User: The target is a bacterial protein-tyrosine-phosphatase.

Target sequence: MNILIVCTANINRSYMAERILKGHLKKGGEKHIHVSSAALLDMKGADADPVAAGLLMENGYDGSGHRSSFLTDRQIDQADLILVMENSQKRLVLDRFPKADGRVRLLKSYSENYSDADPDIQDPYRMSIYHYRVCFSEIYLSVQGLLESLSKRGQR

Starting minibinder: MSEFEELREMARFVIKFFREDYDDLGDEERERVSRLMKAFVRLLKRFEENGDNPDDPLSFFRRDQ

Advisor: All structures and binding effects described here come from a prediction model, not from laboratory tests.

User: What does p.Leu36Phe do in the binder's second helix?

Advisor: It is predicted to diminish binding. Leu36 rests against target Val134 and Ser137, and with phenylalanine the binder cannot be placed reliably. The ring may be too bulky. The starting design remains the current lead.

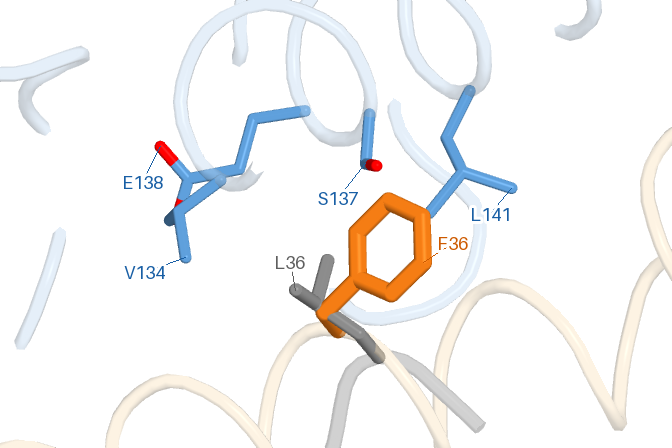
p.Leu36Phe overlaid on the earlier pose, with the old side chain gray, the new one orange, and target Val134, Ser137, Glu138 and Leu141 blue. Only one of the repeated predictions is pictured each time, with dashes for its possible hydrogen bonds; the description keeps to bonds found in a majority of the models.

User: And p.Phe17Ala, in the first helix?

Advisor: Predicted affinity is about the same, so the mutation is not kept. Alanine still touches target Arg133, suggesting that the ring is dispensable.

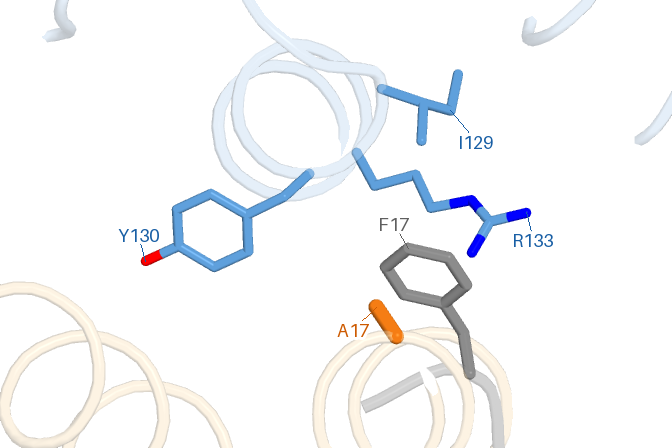
p.Phe17Ala beside target Ile129, Tyr130 and Arg133.

User: What about p.Phe17Gln?

Advisor: The calculation favors it, making it the current lead. Glutamine also lies against target Arg133, while binder Phe40 gains target Ser137 and binder Arg42 loses target Glu112. Alanine produces the same shifts, so contacts do not explain the gain, though a long polar side chain may suit the charged neighbor.

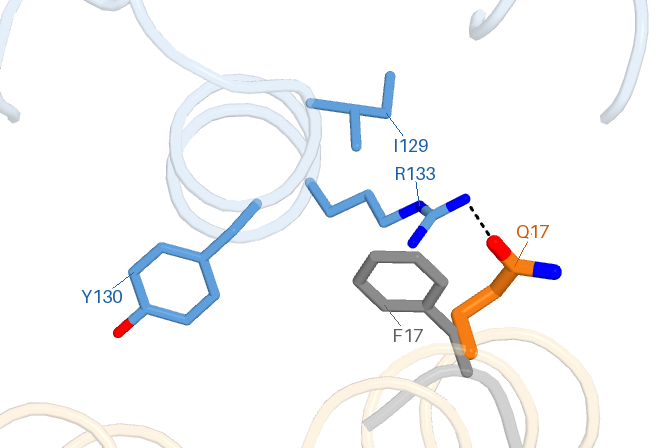
p.Phe17Gln beside target Ile129, Tyr130 and Arg133.

User: How does p.Phe40Met + p.Leu43Arg fare in the second helix?

Advisor: It is a predicted loss. In the current lead, Phe40 nestles among target Ser137, Tyr140 and Leu141, and Leu43 meets target Gln144. The variant has no dependable placement, and either mutation could disturb that packing.

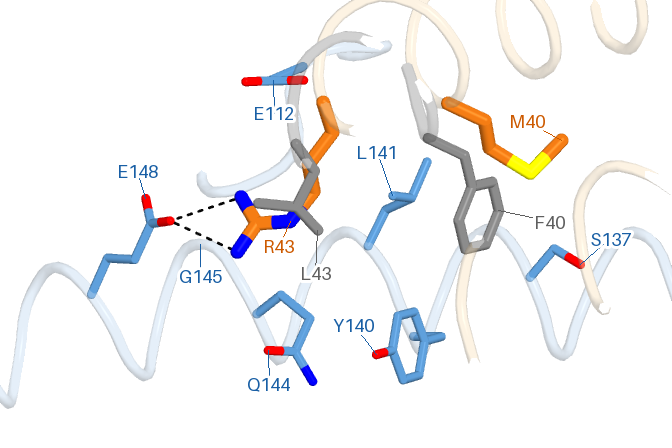
p.Phe40Met + p.Leu43Arg near target Ser137, Tyr140, Leu141 and Gln144.

User: What happens with p.Glu6Leu in the first helix?

Advisor: Predicted affinity is much lower. Glu6 forms a salt bridge with target Lys27, which uncharged leucine cannot replace. The binding arrangement becomes uncertain, suggesting that this charge pair helps anchor the helix.

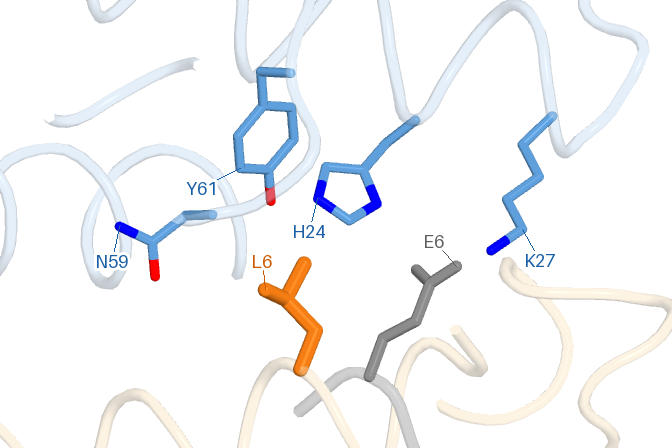
p.Glu6Leu near target His24, Lys27, Asn59 and Tyr61.

User: And p.Glu6Lys + p.Arg46Ala?

Advisor: The pair is strongly disfavored, with no trustworthy complex. Lysine puts a like charge near target Lys27, while alanine removes the second helix's salt bridges to target Glu112 and Glu148. Both could contribute.

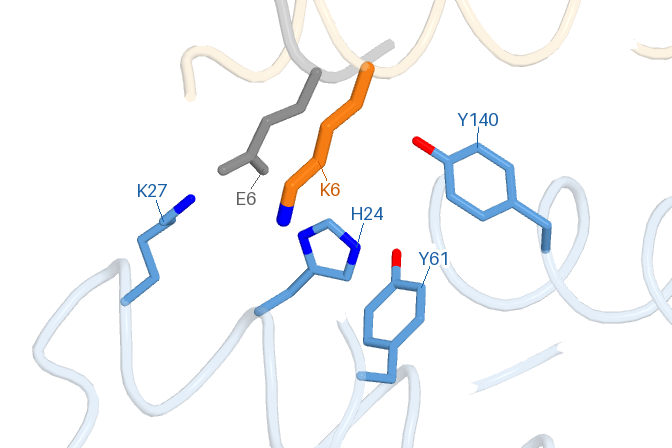
p.Glu6Lys overlaid on the earlier pose, near target His24, Lys27, Tyr61 and Tyr140.

User: What does p.Glu9Lys + p.Glu29Asp do?

Advisor: The modelled interface improves, and both mutations join the current lead. In the second helix, the shorter Asp29 keeps the contact with target Tyr130 and adds a backbone hydrogen bond to it. First-helix position 9 has no lasting target contact before or after. The new bond may help, but neither mutation is assessed alone.

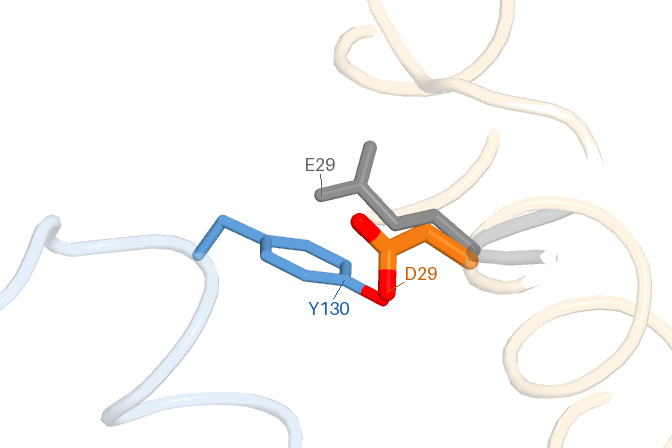
p.Glu29Asp beside target Tyr130.

User: How about p.Arg32Gln + p.Arg62Glu?

Advisor: Predicted affinity is lower. Second-helix Arg32 only grazes the target, whereas Gln32 hydrogen-bonds to target Tyr130 and lies against Val134. Binder loop position 62 has no stable contact either way. The added contacts do not explain the loss; a more negative binder may be less suited to the target's nearby acidic residues.

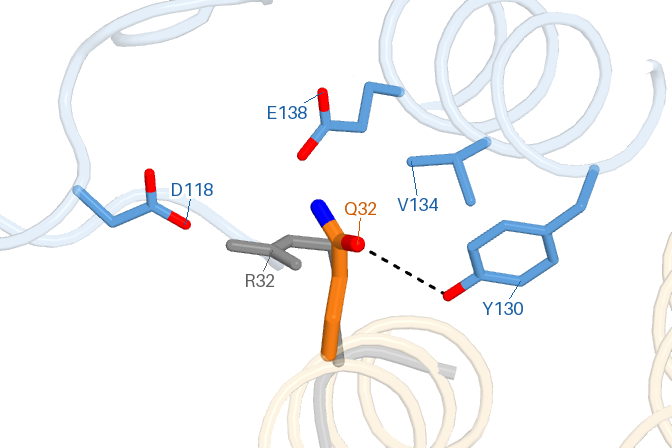
p.Arg32Gln among target Asp118, Tyr130, Val134 and Glu138.

User: And p.Arg32Ala + p.Leu43Ser?

Advisor: This is a large predicted loss, and the binder's placement is unresolved. Alanine removes a lightly engaged positive side chain, and small, polar serine probably cannot reproduce leucine's packing against target Gln144. Their effects cannot be separated.

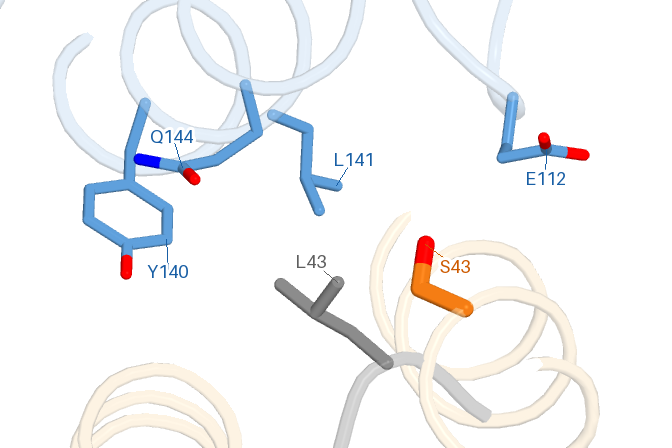
p.Leu43Ser near target Glu112, Tyr140, Leu141 and Gln144.

User: What comes of p.Phe18Val + p.Arg46Glu?

Advisor: It is predicted to diminish binding sharply, leaving no reliable docking. First-helix Phe18 spans target Tyr130, Arg133, Val134 and Ser137, a patch valine is probably too small to cover. Glu46 reverses the charge that pairs with target Glu112.

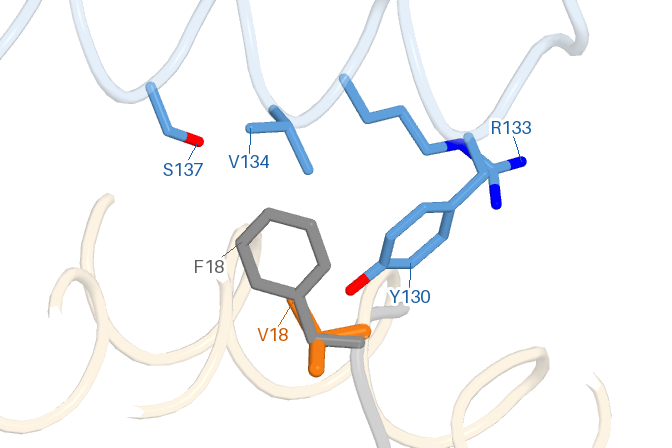
p.Phe18Val beside target Tyr130, Arg133, Val134 and Ser137.

User: What about p.Glu6Arg + p.Phe40Tyr?

Advisor: The modelled interface deteriorates greatly. Arg6 gives up the salt bridge to target Lys27, instead hydrogen-bonding to the target's Asn59 backbone and touching its Tyr61 and Tyr140. Tyr40 retains phenylalanine's contacts and adds a hydrogen bond to the backbone of target Ser137. These bonds may not repay the lost charge pair or the cost of burying a hydroxyl.

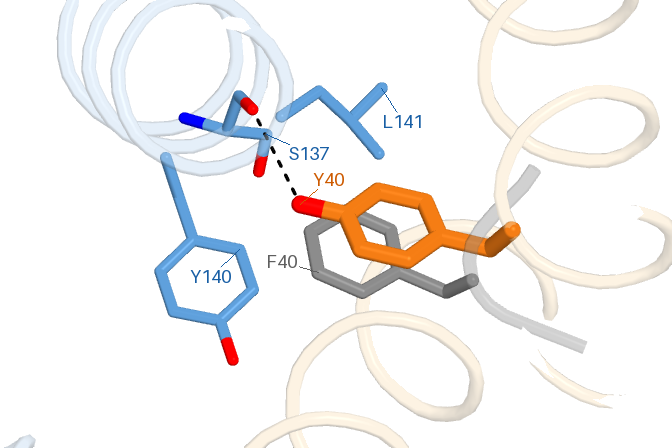
p.Phe40Tyr beside target Ser137, Tyr140 and Leu141.

User: And p.Val33Ile + p.Gln65His?

Advisor: Predicted binding is essentially unchanged, so the current lead stays. Second-helix Ile33 meets target Tyr130 as valine does, and the binder's terminal residue stays unengaged. Binder Leu36 loses contact with target Ser137 without apparent net cost.

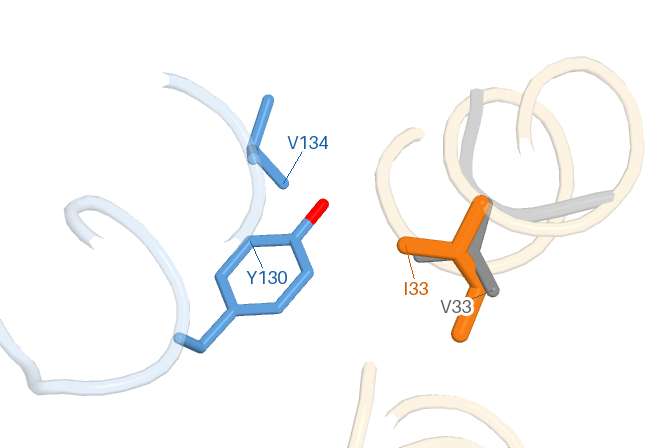
p.Val33Ile beside target Tyr130 and Val134.

User: How does p.Val14Phe + p.Phe61Arg fare?

Advisor: It is predicted to boost binding and becomes the current lead. First-helix Val14 hardly reaches target Ser137, whereas phenylalanine settles against target Arg133 and Phe136. Binder loop residue 61, previously unengaged, now brushes target Ser151. Fuller packing plausibly outweighs losing binder Asp21's salt bridge to target Arg133 and binder Asp29's backbone hydrogen bond, though either mutation may contribute.

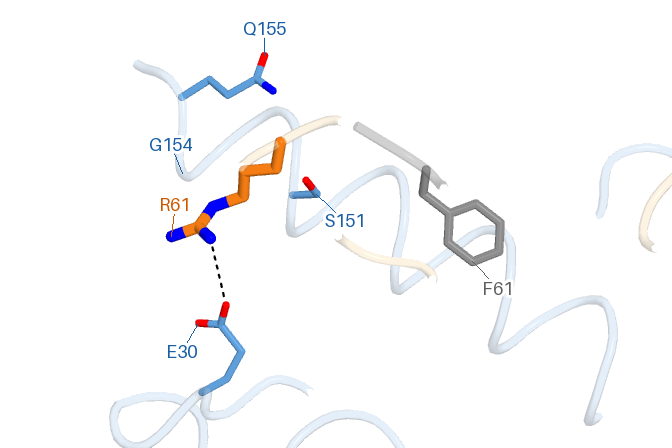
p.Phe61Arg, with the old binder overlaid on the new pose, near target Ser151, Gly154 and Gln155.

User: What does p.Glu6Val + p.Leu36Tyr do?

Advisor: Predicted affinity is far lower. Val6 loses the bridge to target Lys27 and only skims Asn59. Tyr36 keeps leucine's contacts with target Val134, Ser137 and Glu138, adding a hydrogen bond to the last. The missing bridge fits the earlier position 6 results, but ring bulk could also matter.

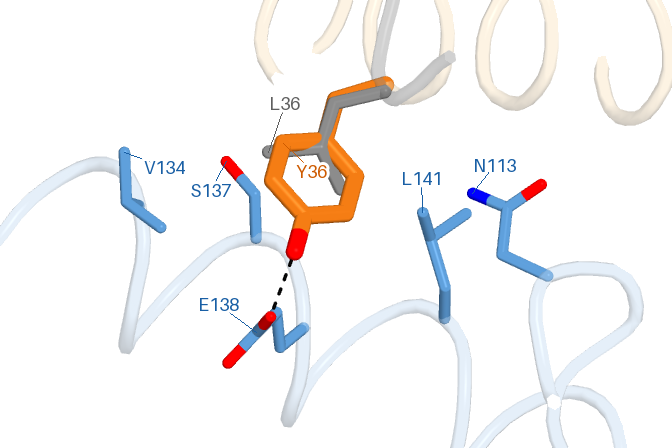
p.Leu36Tyr among target Asn113, Val134, Ser137 and Glu138.

User: And p.Asp21Ile + p.Ala39Tyr?

Advisor: The calculation strongly disfavors it and finds no convincing arrangement. First-helix Asp21 lies against target Tyr130, and second-helix Ala39 against target Leu141. Tyrosine may crowd the latter site, although replacing aspartate with a hydrophobic residue could also hurt.

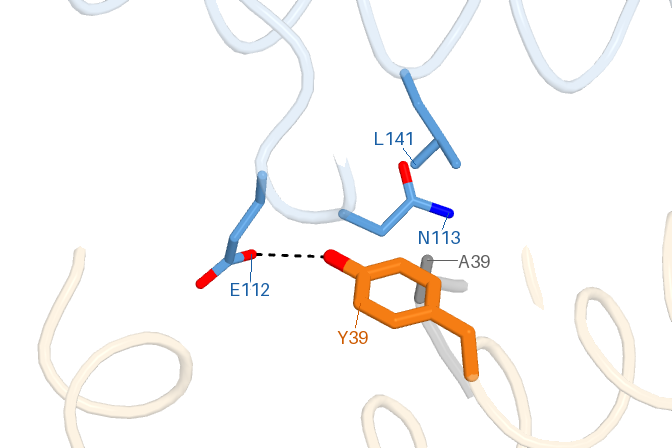
p.Ala39Tyr near target Glu112, Asn113 and Leu141.

User: What about p.Leu25Phe + p.Ala39Val?

Advisor: A large predicted loss follows. In the binder's connecting loop, Phe25 keeps target Tyr130 and adds Val134, while Val39 reaches target Glu112 and Asn113 besides Leu141. However, the binder shifts. Despite some new contacts, its Met10 leaves target Phe136, its Phe14 leaves target Arg133, and its Gln17 loses a hydrogen bond to that arginine. The extra bulk may push the first helix out of place.

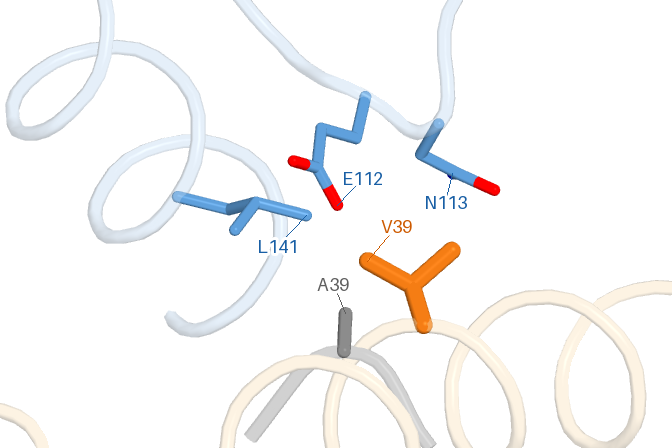
p.Ala39Val near target Glu112, Asn113 and Leu141.

User: How does p.Met10Ile + p.Ala39Ser fare?

Advisor: It is a predicted gain, and both mutations are kept. First-helix Ile10 retains target Asn59 and Tyr140 and exchanges Phe136 for Tyr61. Ser39 keeps target Leu141, touches Glu112 and hydrogen-bonds to Asn113. Salt bridges from binder Arg32 to target Asp118 and binder Arg46 to target Glu112 disappear. A small hydroxyl side chain plausibly suits this polar edge, but isoleucine may share the credit.

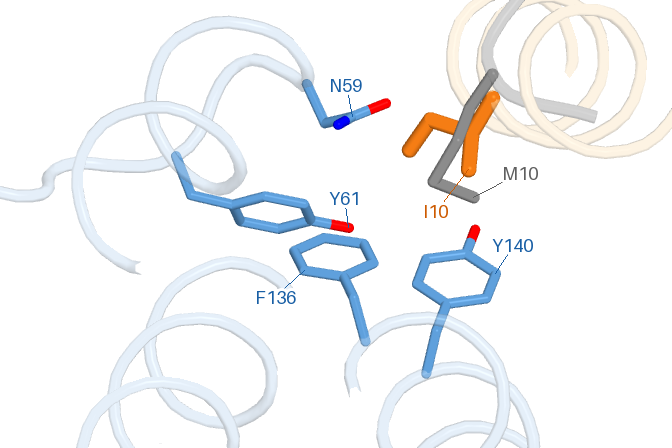
p.Met10Ile among target Asn59, Tyr61, Phe136 and Tyr140.

User: Which design is best overall, and what does this target want?

Advisor: The best carries p.Glu9Lys + p.Met10Ile + p.Val14Phe + p.Phe17Gln + p.Glu29Asp + p.Ala39Ser + p.Phe61Arg. Its predicted affinity is far higher than the starting design's, and its interface is modelled with confidence.

Final sequence: MSEFEELRKIARFFIKQFREDYDDLGDEDRERVSRLMKSFVRLLKRFEENGDNPDDPLSFRRRDQ

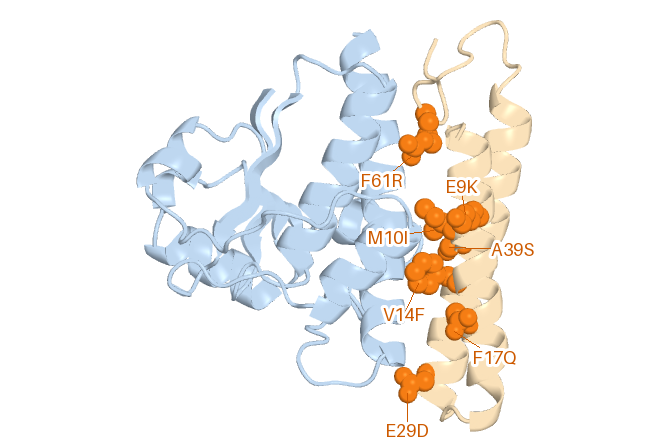
The whole final complex, with the target pale blue, the binder pale orange and the mutated side chains as orange spheres.

The predictions favor a hydrophobic binder face of Leu7, Ile10, Phe14, Phe18, Leu36, Phe40 and Leu43, laid along the target helix from Tyr130 to Gln144. Binder Asp21, Leu25, Asp29 and Val33 gather around target Tyr130.

Around that core, they favor matched polar partners. The clearest are binder Glu6 for target Lys27 and binder Gln17 for target Arg133, each supported by a single mutation. The final model also pairs binder Ser39 and Arg61 with target Asn113 and Gln144, and binder Arg35, Arg42 and Arg46 with target Asp118, Glu112 and Glu148, respectively.

They disfavor replacing binder Glu6 or placing an aromatic ring at 36. Paired mutations also caution, less firmly, against shrinking Phe18, putting valine or tyrosine at 39, and replacing Arg32, Phe40, Leu43 or Arg46 in the binder. Extra contacts alone do not ensure a predicted gain, especially when the bridge to target Lys27 is lost or the binder shifts.